# Sequence edits in a minibinder against a Poaceae Rx N-terminal domain-containing protein

The target is an Rx N-terminal domain-containing protein from Poaceae, possibly represented here by a single domain.

Target sequence: MSSHLSALTVSSAREVDAVDEAVEKLASVLDGKGGADEAAARAAAQEVERRTEELMAQLDRLSLVLACWRKKRAKQSAISEG

Starting binder sequence: PSVDEAAERLLEIIKENGDAEAARKFLEEISEEYGPNEAADVATVAFIKELNSPDMSHKVLKIILELLAEILEELEEEEQ

Backbone model:
């Protein structure tokens, strides 16, 4: 049980990094080092949006799995004491 | 302190320090005193609180997730 939780948690942290990297790329495009290309800025902004949607879905899933795991542990503790 | 109170303290520590080090020490103290399941619960509640916060910070979430993953890996080793 907890091995899947650990892997999911690590994957979620990596998805946060992926969003941050996409945001940095967008900022670089907008800063104009290669010129402010509207197409490049739109593509970078779309990637940020896509990655953010994926991150939020993953974080929602992780929160549900973690809540479920805590409930199972709480019920097992109550049974052991009872 | 309750898990809820400890989770709020963990969030304060992360936001005041901007990195994982002080937060890791705090969770290690909880794990030593109350056990790794308690430390995992504290990190989990902190994660949920930050995820539902209107000022949600990706940096804070990442730190919480990294700390939680460390605790979960320790728990996996104990189950074997």
């Amino acid at each position: 049980m907890s091995s899947h939780l650990s892997a999911l948690t690590v994957s979620s942290a990596r998805e946060v990094d992926a969003v941050d990297e996409a945001v940095e790329k967008l900022a670089s495009v907008l800063d104009g080092k290669g010129g402010a290309d509207e197409a490049a800025a739109r593509a970078a902004a779309q990637e940020v949006e896509r990655r953010t949607e994926e991150l939020m879905a993953q974080l929602d899933r992780l929160s549900l799995v973690l809540a479920c795991w805590r409930k199972k542990r709480a019920k097992q503790s109550a049974i052991s004491e009872g | 302190p309750s898990v809820d109170e400890a989770a709020e303290r963990l969030l304060e520590i992360i936001k005041e320090n901007g990195d994982a080090e002080a937060a890791r020490k705090f969770l290690e103290e909880i794990s030593e005193e109350y056990g790794p399941n308690e430390a995992a619960d504290v990190a989990t509640v902190a994660f949920i609180k930050e995820l539902n916060s209107p000022d949600m910070s990706h940096k804070v979430l990442k730190i919480i997730l990294e700390l939680l993953a460390e605790i979960l890996e320790e728990l996996e080793e104990e189950e074997q």

All structures and reported effects on binding come from computation, not from experiment.

Round 1. Predicted annotation for L75I: affinity-neutral. In binder helix 4, L75 rests against target W69, whereas isoleucine keeps no consistent contact. Binder L72 also leaves W69, and binder N37 loses its hydrogen bond to target R73, all without evident cost. The starting design remains the parent sequence, the best design so far and the basis for the next edit.

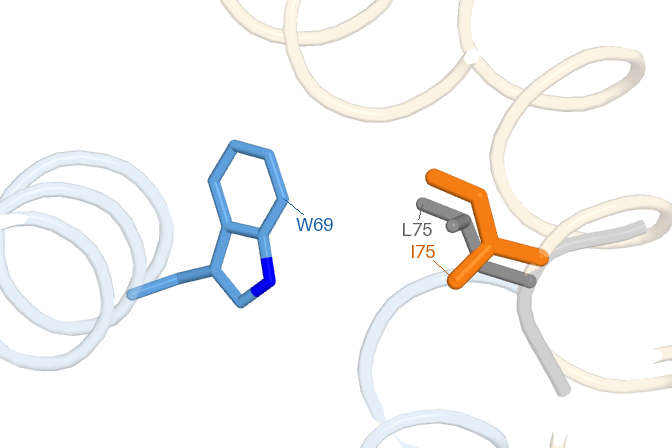
L75I near target W69, with the old side chain in gray, the new one in orange and target residues in blue. Throughout, dashed lines are the polar contacts of just the one model drawn; only those that persist from model to model count as bonds in the text.

Round 2. The modelled interface after E76D is plausibly as stable as before. In binder helix 4, E76 lies against target S2 and S3 and hydrogen-bonds to the S3 backbone. The shorter aspartate retains the packing and charge but loses the bond, which therefore appears dispensable. The parent sequence keeps E76.

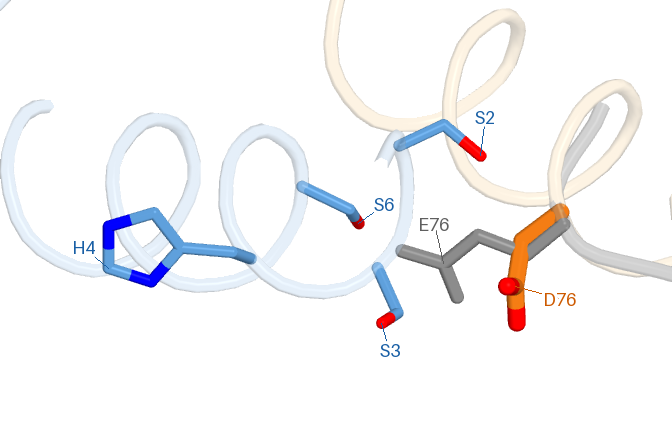
E76D with target S2, S3, H4 and S6.

Round 3. Summary line: A69L and binding to the target. Predicted direction: downward. The small A69 of binder helix 4 meets target T9, and leucine extends this contact to S6 and V10. However, binder K62, L68 and L72 lose their packing against target D17, T9 and S6, respectively. The added bulk may prevent the helices from sitting closely together, and the edit is discarded.

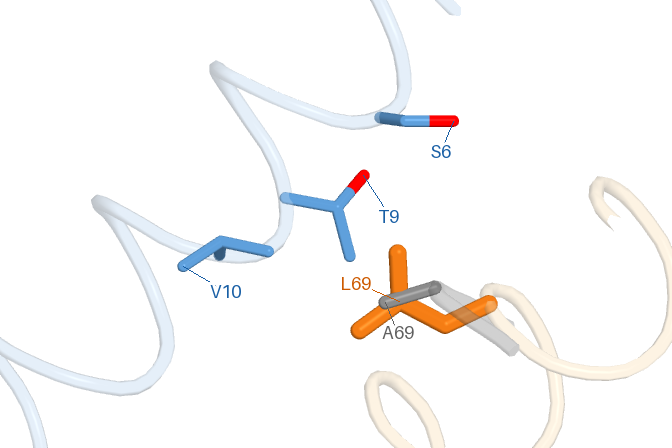
A69L with target S6, T9 and V10.

Round 4. Relative to the parent sequence, E79T is predicted to keep affinity at baseline. E79, near the end of binder helix 4, hydrogen-bonds to target S2, while threonine makes no lasting contact. A bond between chain ends, which are often mobile and well solvated, probably contributes little. The edit is not retained.

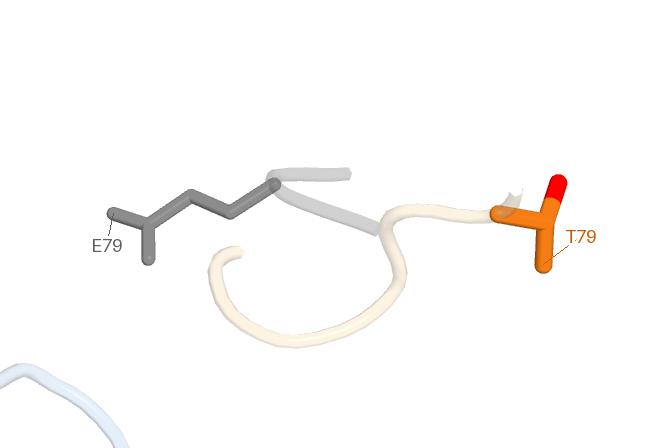
E79T, with the old binder superimposed on the new pose and no target residue near enough to show.

Round 5. The A7G substitution is predicted to enhance affinity for the target. Neither residue at this position in binder helix 1 contacts the target consistently. Elsewhere, binder H58 gains a hydrogen bond to target D20, and binder K62 stops packing against target D17 while keeping their salt bridge. Glycine usually destabilizes helices, but removing the methyl group may let this fold settle differently against the target. A7G enters the parent sequence.

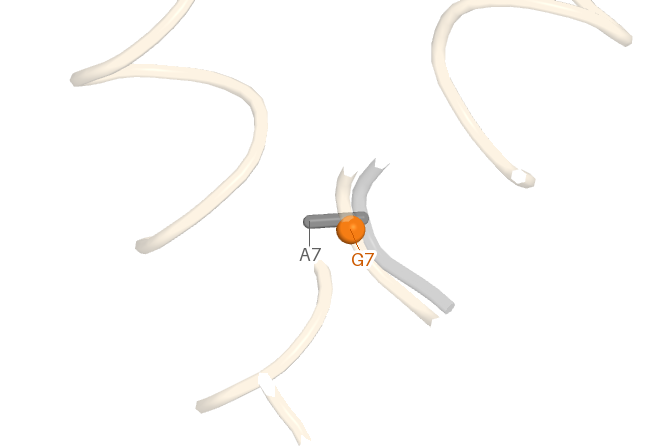
A7G, with no target residue in range.

Round 6. Predicted annotation for L65I: affinity-reducing. L65, in binder helix 4, packs against target T9, S12 and A13, and isoleucine adds target L62. Binder M56, H58 and K62 gain contacts with target M56, L55 and A13, respectively, but H58 leaves target V16 and V19 and loses its bond to D20. Branching nearer the backbone may shift the helix enough to dislodge the histidine. L65 stays.

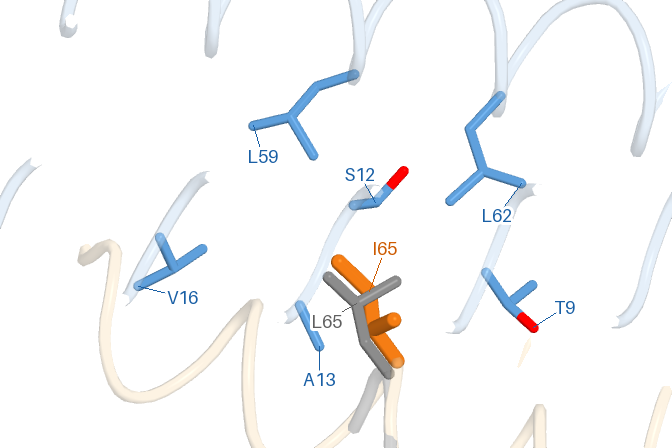
L65I with target T9, S12, A13, V16, L59 and L62.

Round 7. The modelled interface after K62A is plausibly less stable. In binder helix 4, K62 lays its aliphatic stem against target V16 and forms a salt bridge with D17. Alanine preserves only the V16 contact. Although binder M56 gains target M56, binder H58 loses target V19 and its bond to D20. This acidic patch appears to favor a long, positively charged partner, and the lysine is kept.

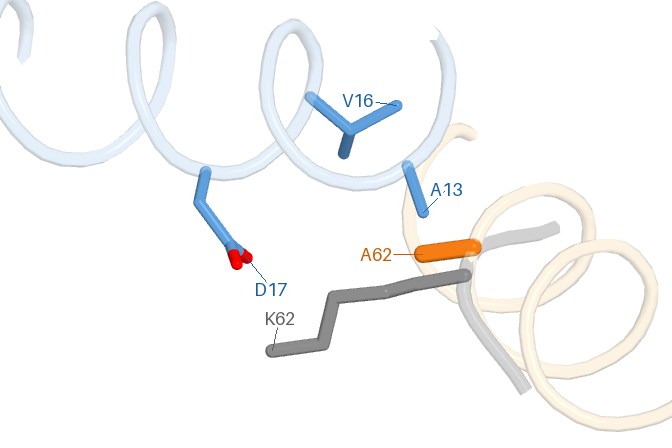
K62A with target A13, V16 and D17.

Round 8. Summary line: V3A and binding to the target. Predicted direction: downward. Valine and alanine alike only graze target R70 from binder helix 1, yet binder L72 and L75 both lose contact with target W69. The valine may support the binder's helical packing and thereby position helix 4. The parent sequence is unchanged.

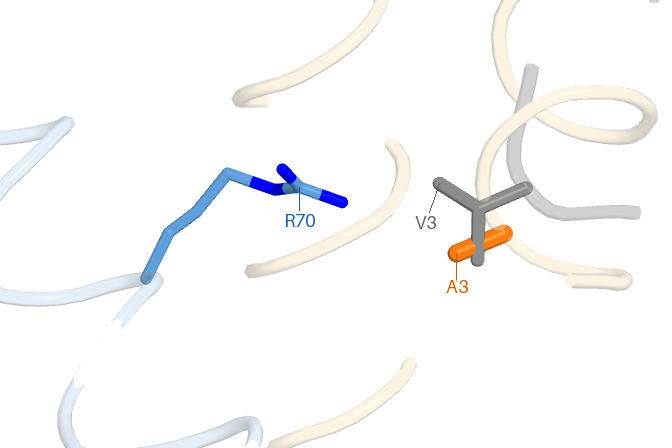
V3A with target R70.

Round 9. Against a parent sequence that now carries A7G, L75I is predicted to raise affinity. This time isoleucine retains the leucine's hydrophobic contact with target W69, and binder E76 gains a hydrogen bond to the backbone of target S6. The contrast with round 1 suggests that the effect depends on G7, although variation between predictions may contribute. L75I is carried forward.

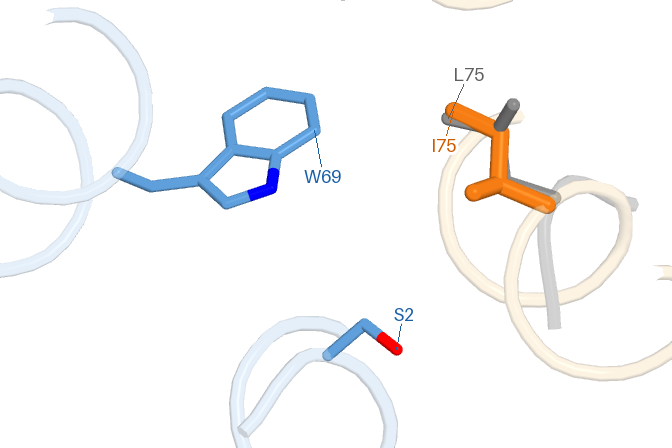
L75I with target S2 and W69.

Round 10. The L11I substitution is predicted to reduce affinity sharply. Neither side chain maintains a target contact from binder helix 1, and the only interface change is added packing of binder H58 against target D20. The contacts do not explain the loss, though isoleucine may fit poorly within the binder's own fold. The edit is discarded.

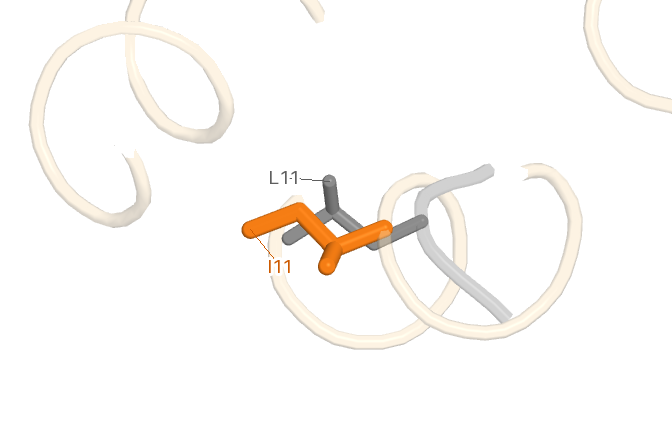
L11I, with no target residue close enough to display.

Round 11. Predicted annotation for L51F: affinity-reducing. L51, in binder helix 3, touches target L59, and phenylalanine spreads onto target M56 and D60 as well. Meanwhile, binder L72 and I75 come away from target W69. The ring offers no charge partner for D60, and its bulk may tilt the binder at the expense of the far end of the interface. It is not adopted.

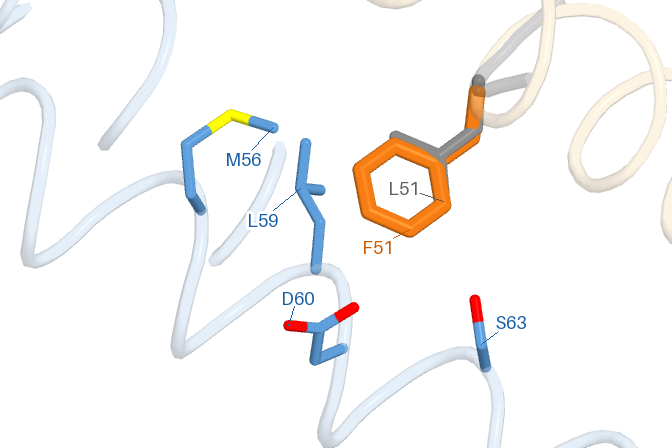
L51F with target M56, L59, D60 and S63.

Round 12. The modelled interface after L51K is plausibly more stable. Lysine keeps the contact with target L59 and adds a salt bridge to target D60, while binder K62 gains a salt bridge to target D20. Unlike leucine or phenylalanine, lysine has both a nonpolar stem and a positive tip, which likely suits this boundary between hydrophobic and acidic surface. L51K joins A7G+L75I in the parent sequence.

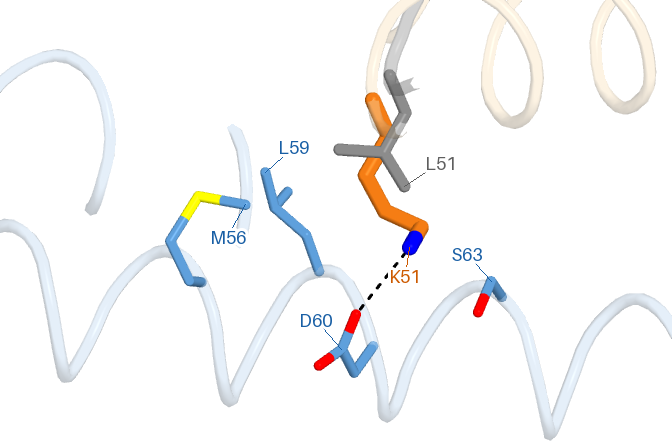
L51K with target M56, L59, D60 and S63.

Round 13. Summary line: E78A and binding to the target. Predicted direction: none. Neither glutamate nor alanine engages the target persistently from this position near the end of binder helix 4, so the charge appears unimportant for the interface. The parent sequence keeps E78.

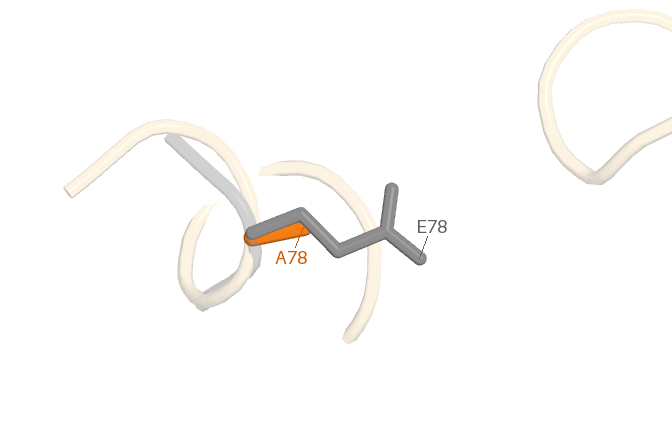
E78A, with no target residue nearby to show.

Round 14. With the updated parent sequence as the baseline, L65I is predicted to lower affinity markedly. As in round 6, isoleucine keeps target T9, S12 and A13 and adds L62, while binder H58 trades target V16, V19 and the D20 hydrogen bond for target L55. New packing of binder K51 against target S63 does not compensate. The repetition suggests that side-chain shape matters here beyond hydrophobicity, and L65 is retained.

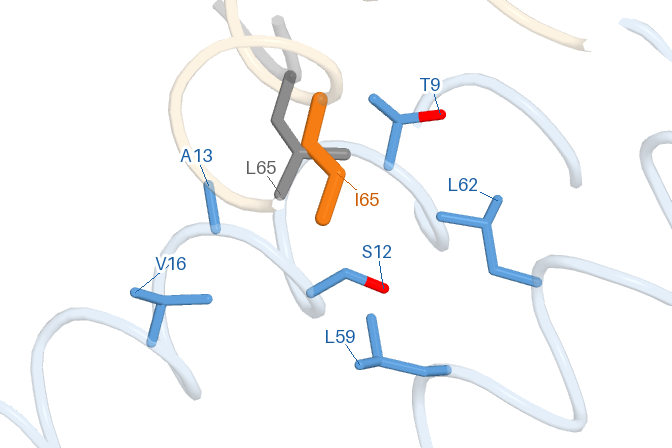
L65I with target T9, S12, A13, V16, L59 and L62.

Round 15. The L61K substitution is predicted to reduce affinity for the target. Both residues reach target L59 from binder helix 4, but the lysine finds no salt bridge. Binder H58 moves toward target L55, losing V19 and its bond to D20. Binder K62 also loses its D20 salt bridge, although it gains packing against target D17, as binder K51 does against target S63. An unpaired charge on this nonpolar surface probably unsettles its neighbors, and the edit is dropped.

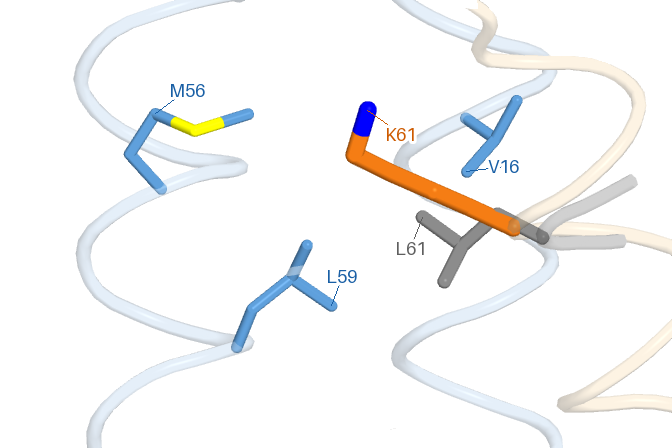
L61K with target V16, M56 and L59.

Round 16. Predicted annotation for I48V: affinity-neutral. Either side chain in binder helix 3 only brushes target S63. Trimming a carbon while preserving the branched, nonpolar character evidently changes little at so marginal a contact. The parent sequence keeps I48.

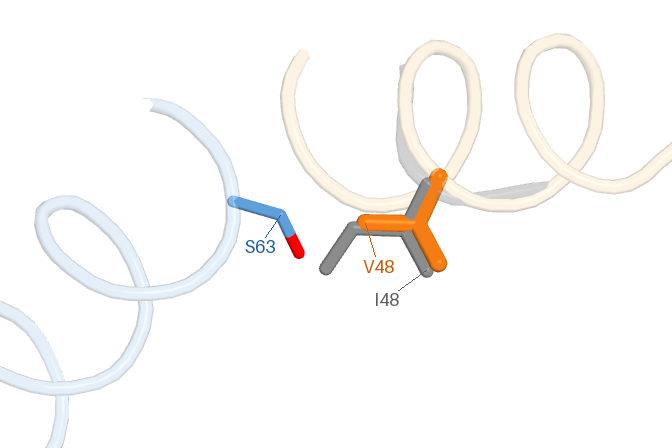
I48V with target S63.

Round 17. The modelled interface after N37Y is plausibly as stable as before. N37, in binder helix 3, lies against target R73, and tyrosine contacts both R73 and W69. Aromatic rings can pair well with arginine and tryptophan, but the extra contact brings no evident benefit here. The edit is not carried forward.

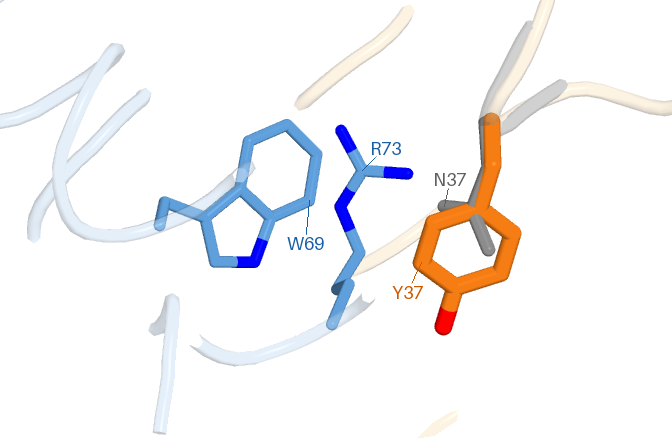
N37Y with target W69 and R73.

The best design overall carries A7G+L51K+L75I. Its interface is modelled with confidence, and its predicted binding is far better than that of the starting design.

Final binder sequence: PSVDEAGERLLEIIKENGDAEAARKFLEEISEEYGPNEAADVATVAFIKEKNSPDMSHKVLKIILELLAEILEEIEEEEQ

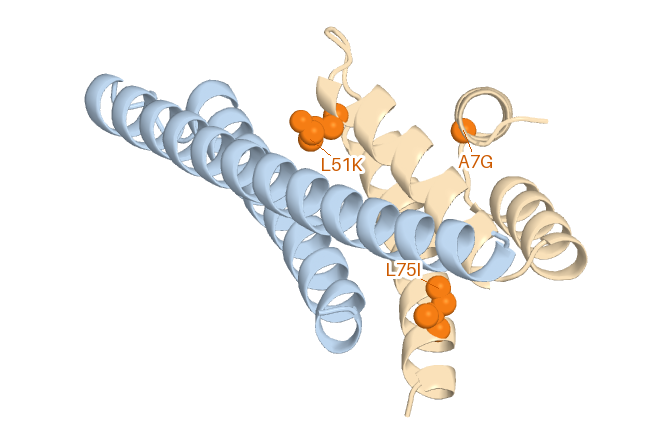
The final complex, with the target in pale blue, the binder in pale orange and side chains that differ from the start as orange spheres.

The predictions favor a largely nonpolar face on binder helices 3 and 4, bordered by complementary charges. In helix 3, binder F47 covers target L59, L62, S63 and L66, binder T44 meets target L66, and binder A40 meets target W69. Binder D41 pairs with target R70 and R73. In helix 4, binder L68 and L72 bridge the two target helices, at T9 and L66 and at L5, S6 and W69, respectively. None of these binder positions is edited, so their roles rest on modelled contacts alone.

Among the edited binder positions, the predictions favor leucine at 61 against target L59, leucine at 65 against target T9, S12 and A13, and a small residue at 69 against target T9. Isoleucine at 75 suits target W69 when glycine occupies binder position 7. Lysine is preferred where an acid is within reach, at binder position 51 for target D60 and at 62 for target D17 and D20. The hydrogen bond from binder H58 to target D20 appears worth preserving, since every edit that removes it lowers predicted affinity.

The predictions disfavor added bulk at binder position 69, an aromatic ring at 51, isoleucine at 65, an unpaired charge at 61 and loss of the charge at 62. Binder V3 and L11 appear best left in place despite having little or no target contact, while positions 37, 48, 76, 78 and 79 tolerate the edits tried. Throughout, a side chain that touches more of the target is not favored if it costs its neighbors their contacts.